An isoleucine in a loop of the target lay at the heart of this site, offering a binder both a hydrophobic side chain and backbone groups for hydrogen bonding. The target was a DUF1893 domain-containing protein from an Oscillospiraceae bacterium, possibly one domain of it, and the binder was an 88-residue helical miniprotein. All structures and binding effects described here were computed, not measured.

Target sequence: MKATEKAKSLLRDKVTFAAVSENEIYTSEKRGVAPILEKIDSDPEFFNGASVADRVIGKAAAMLLEKYGVAEIYAQVTSEYAIAYLNDKNVGFTYDKRVDHIINRDGTDMCPMEKTVLHISDANEGEKLIRNKIKSMMKG

Starting binder: GEELEELSEEERELLERVLESMEKKVKEGYVDPNFWYYLFSRADFSVEFMKELIKRARELYKEKGYSEILLKVIEIMEEVLKEKEENQ

Predicted structure:
């Protein structure tokens, strides 16, 4: 089974994020960029060459995965901003459904992470802004 | 009701906000089926949450006579509910 197909098959039950490398399978029930950042923090080389499946991929997640060397991404839902970001990157990208932008939980506005990187093209800057935004949201 | 026993207070508050957001977008004529699918397919919308949301949306349709857009939105919700039940 190809790594991309394996990762996609793991999106079952409560699993929202799955990644397959040569040596390890990583899954998470967390949403947004949290599963990506947590794995980067524990193993910064994990995503290099990995195949990722996620229920929802916005631009922030796309930037982080691309920066850390992901080979392929599958999304059930992705945004126009994520598509635009990945369009000129060496990342295989497939998705089932495309939306204008990722939304917040109740559907009233754009997702804070999507807003944070909306006009950012540099992934290093993107990661800094994403991490800073998360810190500010955790402080309340 | 029995459906209310399965939703926490926090879930009931979220449900009301989702209904308000949905009603606003329907009144604005928003029809993108990918958006509606995305809104309802999120993992934290449990089977029980979706059943209550659909019930409330149907009540809204009966009480306020909303457009064909609301009917399409309800159809998408029912499709998503079926998918969630198949994944249990």
């Amino acid at each position: 089974m190809k790594a991309t197909e394996k990762a996609k098959s793991l999106l079952r039950d409560k699993v929202t994020f799955a990644a397959v490398s040569e040596n390890e399978i990583y899954t998470s029930e967390k949403r947004g960029v949290a599963p990506i950042l947590e794995k980067i923090d524990s193993d910064p080389e994990f995503f290099n060459g990995a195949s990722v499946a996620d229920r929802v991929i916005g631009k922030a997640a796309a930037m982080l995965l691309e920066k850390y060397g992901v080979a392929e991404i599958y999304a059930q839902v992705t945004s126009e901003y994520a598509i635009a970001y990945l369009n000129d990157k060496n990342v295989g990208f497939t998705y089932d459904k495309r939306v204008d932008h990722i939304i917040n939980r109740d559907g009233t506005d754009m997702c804070p992470m999507e807003k944070t990187v909306l006009h950012i093209s540099d992934a290093n800057e993107g990661e800094k802004l994403i991490r800073n935004k998360i810190k500010s949201m955790m402080k309340g | 009701g029995e459906e209310l026993e399965e939703l926490s207070e926090e879930e009931r508050e979220l449900l009301e906000r989702v209904l308000e957001s949905m009603e606003k977008k329907v009144k604005e004529g928003y029809v993108d089926p990918n958006f509606w699918y995305y809104l309802f397919s999120r993992a934290d919308f449990s089977v029980e949450f979706m059943k209550e949301l659909i019930k409330r949306a149907r009540e809204l349709y009966k009480e306020k006579g909303y457009s064909e857009i609301l009917l399409k939105v309800i159809e998408i919700m029912e499709e998503v509910l079926k998918e969630k039940e198949e994944n249990q």

That isoleucine, I103, was flanked by the target's V56, V77, V99 and I102. The binder's second helix laid F35, Y38 and L39 against it, while N34 and Y37 reached the target strand bearing K97. Further along the target loop, R105 and D106 met the binder's first helix, and R105 also met the binder's R42 and D44. Each mutant was made from the template, the best design up to that point, and compared with it.

## Mutant 1: L14Y and Y38F

L14Y with Y38F was predicted to weaken binding. No reliable pose emerged, so the new contacts were unknown. L14 had rested on the target's R105 and D106, while Y38 had lain in the hydrophobic patch and hydrogen-bonded to the backbone of target I103. Phenylalanine lacks the hydroxyl for that bond, a plausible cost.

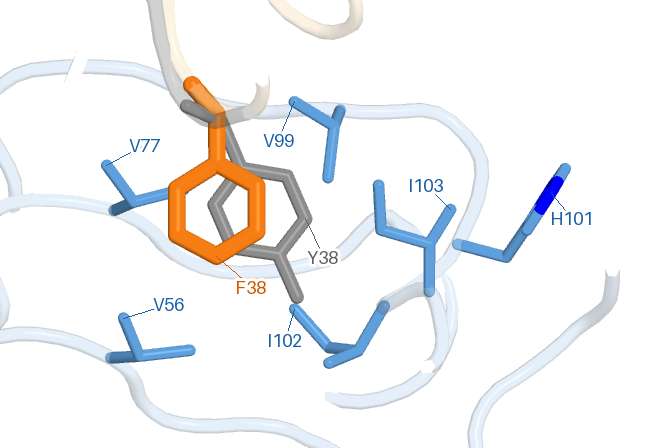
Y38F beside the target's V56, V77, V99 and I103, with the old side chain gray, the new one orange and target residues blue. The close-ups each come from a single predicted structure, whose polar contacts are dashed; the discussion ignores those that don't recur across predictions.

## Mutant 2: L14F and Y38F

Predicted binding was also reduced by L14F with Y38F, again without a dependable pose. The shared loss of the Y38 hydroxyl was one suspect, but both mutants also put a ring in place of L14, so the causes could not be separated.

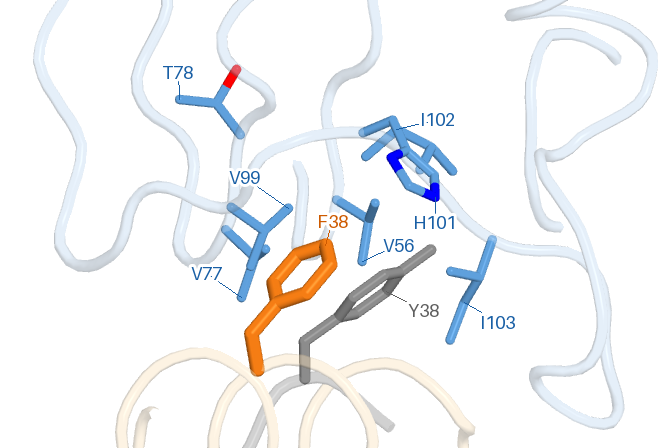
Y38F, overlaid on the template's pose, near the target's V56, V77, V99 and I103.

## Mutant 3: D44E and F45Y

The pair D44E and F45Y lowered predicted binding and left the pose uncertain. D44 had formed salt bridges with the target's R31 and R105, and F45 had only grazed R105. Both mutations were conservative, and the old contacts offered no clear explanation.

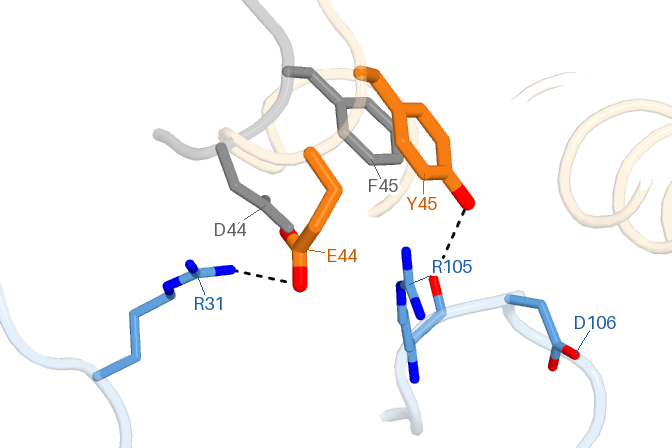
D44E and F45Y near the target's R31, R105 and D106.

## Mutant 4: S21T and F35L

S21T and F35L together were predicted to weaken binding, and the binder could not be placed reliably. S21 had hydrogen-bonded to the backbone of target G107, and F35 had leaned on target I103. Branching may have hindered the bond, or leucine may have covered the isoleucine less well.

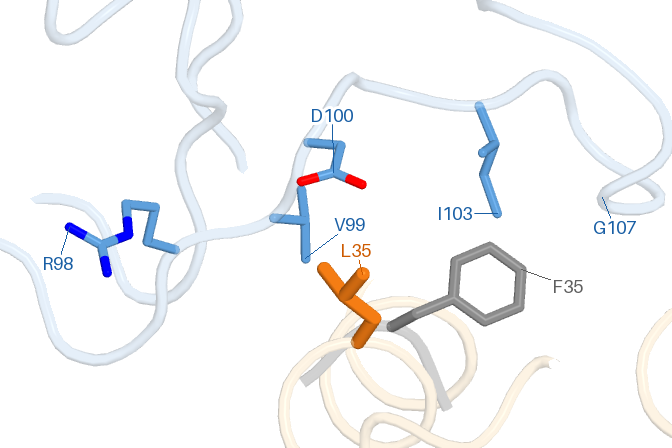
F35L, superimposed on the template's pose, near the target's V99 and I103.

## Mutant 5: F35M and D44K

With F35M and D44K, predicted binding was essentially unchanged, and the template stayed. Flexible M35 kept the contact with target I103 and reached V99 and H101. K44 gave up the salt bridges to the target's arginines and brought like charge near R105, but bonded to that residue's backbone and paired with target D106. Elsewhere, the binder's S21 and Y30 gained hydrogen bonds while L14, R17 and V18 lost packing. Gains and losses apparently cancelled.

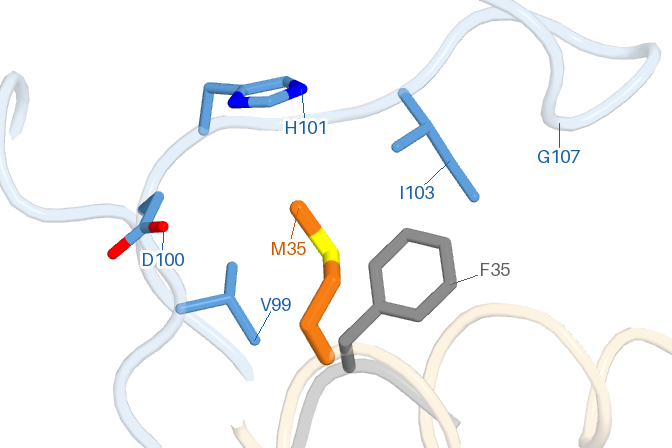
F35M beside the target's V99, H101 and I103.

## Mutant 6: L14D and Y37E

Introducing L14D and Y37E reduced predicted binding, with no trustworthy pose. L14 had touched the target's D106, which an aspartate might repel. Glutamate could in principle pair with target K97, but would replace the ring that had covered both K97 and V77.

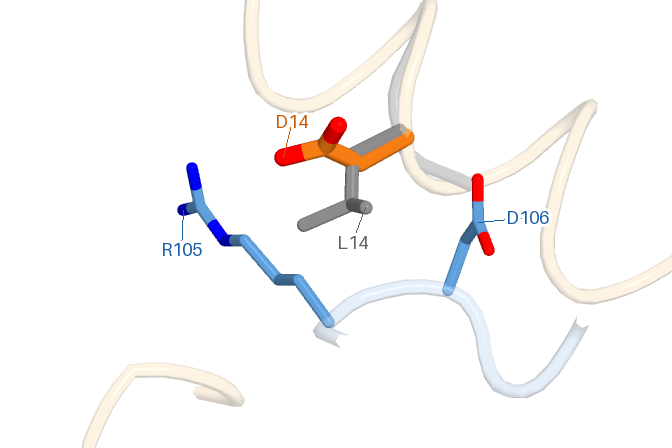
L14D, laid onto the template's pose, beside the target's R105 and D106.

## Mutant 7: R17Y and R42H

R17Y with R42H was predicted to weaken binding, and its placement was doubtful. Tyrosine could not reproduce R17's salt bridge to target D106. Histidine was perhaps too short for the bonds R42 had made to the backbone of target N104 and R105.

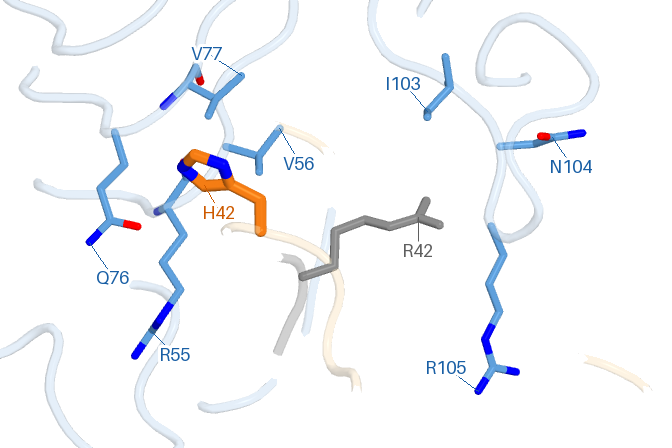
R42H, overlaid on the template's pose, near the target's I103, N104 and R105.

## Mutant 8: Y37F and Y38Q

Y37F and Y38Q were predicted to strengthen binding greatly, and this mutant became the template. F37 still covered the target's V77 and K97. Q38 lost target V56 but kept the rest of the hydrophobic patch, and it hydrogen-bonded to the backbone of H101 as well as I103. An amide both donates and accepts, which probably suited this exposed backbone, though neither mutation was tested alone. The binder's L39 also reached target D106, while R42 lost its bond to R105.

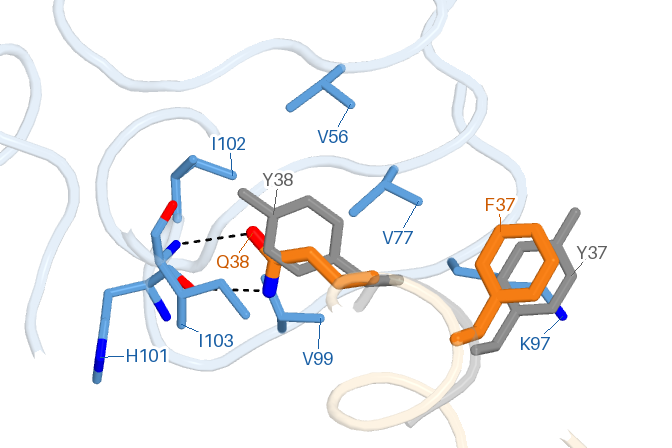
Y38Q and Y37F among the target's V77, K97, H101 and I103.

## Mutant 9: F37Y and D44E

Predicted binding fell with F37Y and D44E. Y37 touched the target's V77 and K97 as F37 had, and E44 retained the salt bridges to R31 and R105. The only loss was the bond from the binder's S21 to the backbone of target D106, so the contacts explained little.

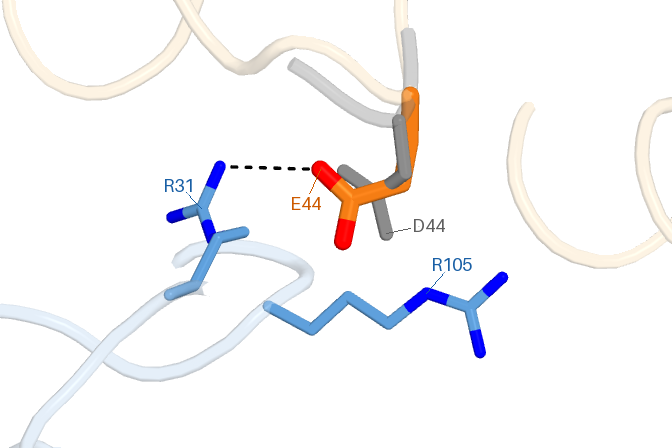
D44E with the target's R31 and R105.

## Mutant 10: R17M and N34R

R17M and N34R sharply reduced predicted binding and yielded no credible pose. Methionine removed the charge that had paired with target D106. N34 had touched target K97 and bonded to the backbone of R98, and a long cation may have been unwelcome beside those basic residues.

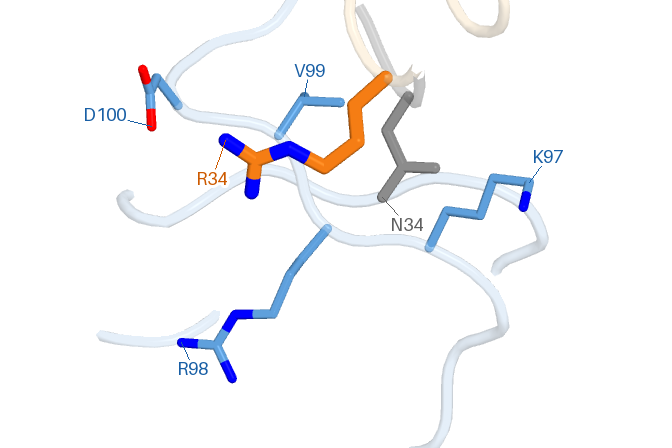
N34R near the target's K97, R98 and V99.

## Mutant 11: F37W and Q38H

Predicted binding was improved by F37W with Q38H, and both were carried forward. W37 left target V77 but stayed on K97, where a broad indole could suit the lysine's long chain and charge. H38 kept the hydrophobic contacts and the bond to the backbone of target I103. The bond to target H101 disappeared, as did the binder's L39 contact with D106, so any gain presumably lay in the quality of fit.

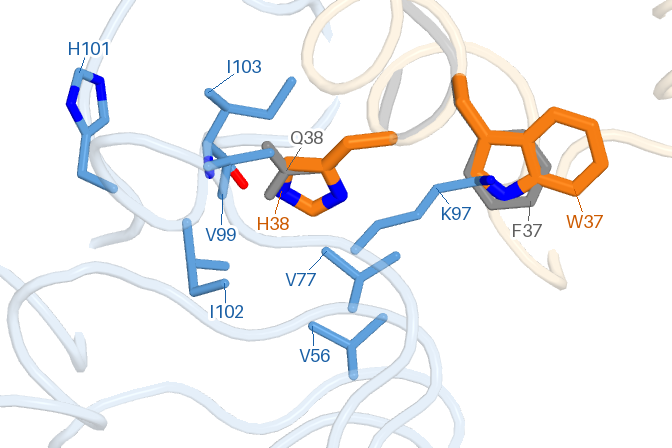
Q38H and F37W beside the target's V77, K97, V99 and I103.

## Mutant 12: W37Y and R42T

W37Y with R42T was predicted to weaken binding severely. Y37 regained target V77 and kept K97. R42, however, had bonded to the backbone of target I103 and N104 and lain along R105, whereas the short T42 merely brushed R31. Losing hold of that loop was the likelier cause, although the smaller ring at 37 may have contributed.

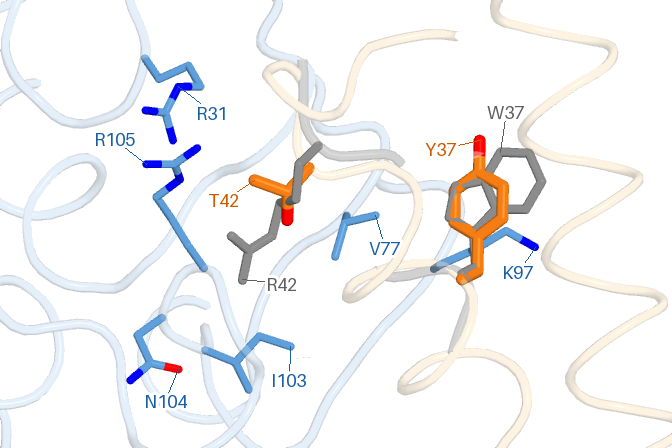
R42T and W37Y with the target's R31, V77, K97, I103 and R105.

## Mutant 13: R42F and F45N

The combination of R42F and F45N was predicted to strengthen binding and became the template. F42 traded backbone hydrogen bonds for packing against the target's I103 and R105, while N45 hydrogen-bonded to R105, which F45 had scarcely reached. Replacing a cation beside R105 with a ring and adding a polar partner may both have helped. The binder's H38 and L39 also gained target V56 and D106, respectively, and its N87 made a backbone-to-backbone bond with target D13.

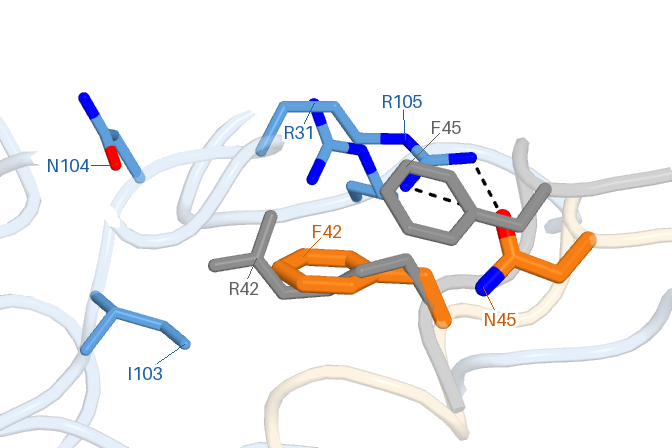
R42F and F45N around the target's I103, N104 and R105.

## Mutant 14: F35L and W37R

A large drop in predicted binding followed F35L and W37R. L35 made only glancing contact with the target's V99 and I103, and R37 still lay on target K97 but now matched its charge. Either could have hurt. The binder's S21 and K25 gained contacts with target G107, but H38 lost V77, L39 lost D106, and the N87 bond vanished.

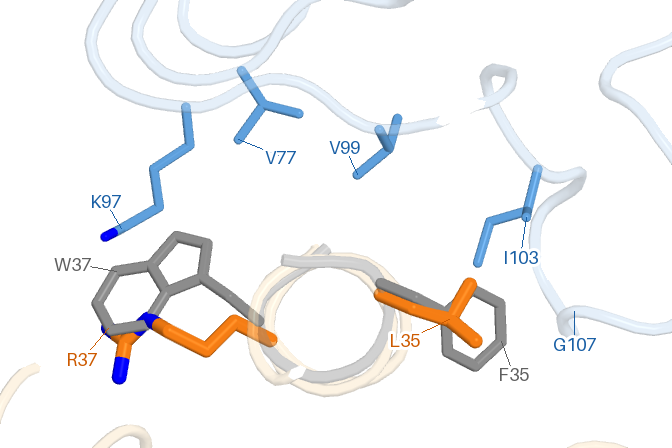
F35L and W37R near the target's V77, K97, V99 and I103.

## Mutant 15: R17Y and W37M

Predicted binding was much reduced by R17Y with W37M, and the pose was unresolved. The mutations removed both the charge paired with target D106 and the ring against target K97, and either loss could have mattered.

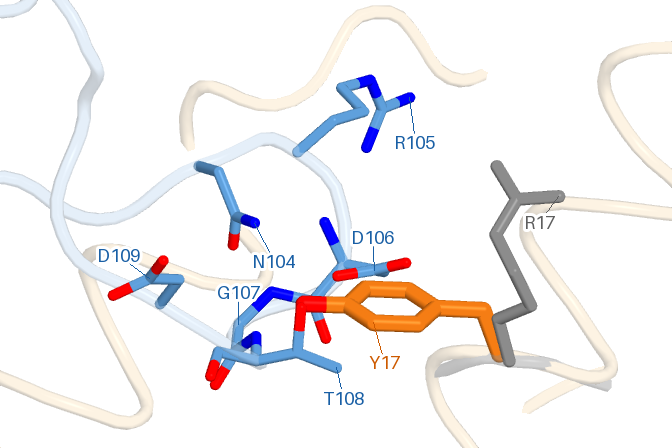
R17Y, superimposed on the template's pose, near the target's R105, D106 and G107.

## Mutant 16: H38I and F42Y

H38I and F42Y were predicted to weaken binding markedly, leaving no convincing pose. Isoleucine, like phenylalanine earlier, had no side-chain group to bond to the backbone of target I103. F42Y added a hydroxyl near target I103 and R105, with an effect that could not be separated.

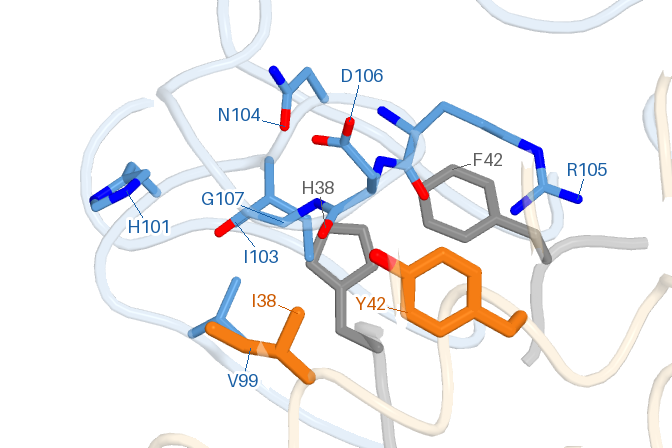
H38I and F42Y, laid onto the template's pose, near the target's V99, I103 and R105.

## What the target favored

The best design was mutant 13, which differed from the start by Y37W, Y38H, R42F and F45N. Its predicted binding was far stronger, and its interface was modelled with confidence.

Final binder: GEELEELSEEERELLERVLESMEKKVKEGYVDPNFWWHLFSFADNSVEFMKELIKRARELYKEKGYSEILLKVIEIMEEVLKEKEENQ

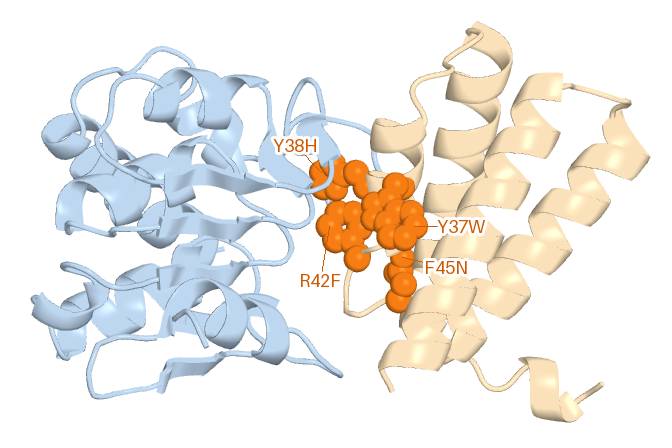
The final complex, with the target pale blue, the binder pale orange and side chains that differ from the start as orange spheres.

Because mutations came in pairs, preferences at single positions remained inferences. The predictions favored surrounding target I103 with hydrophobic side chains at binder positions 35, 39 and 42, together with a residue at 38 that could both pack and hydrogen-bond to its backbone, such as histidine or glutamine. At 35, methionine appeared tolerable, whereas both leucine mutants lost ground.

On the flanks, the predictions favored an aromatic ring at binder position 37 against target K97, and asparagine at 34 for the R98 backbone. Target R105 was best served by the binder's F42, D44 and N45, and target D106 by R17, with L14, V18 and S21 alongside. They argued against a purely nonpolar residue at 38, a short one at 42, added positive charge beside target K97, and giving up the salt bridge to target D106.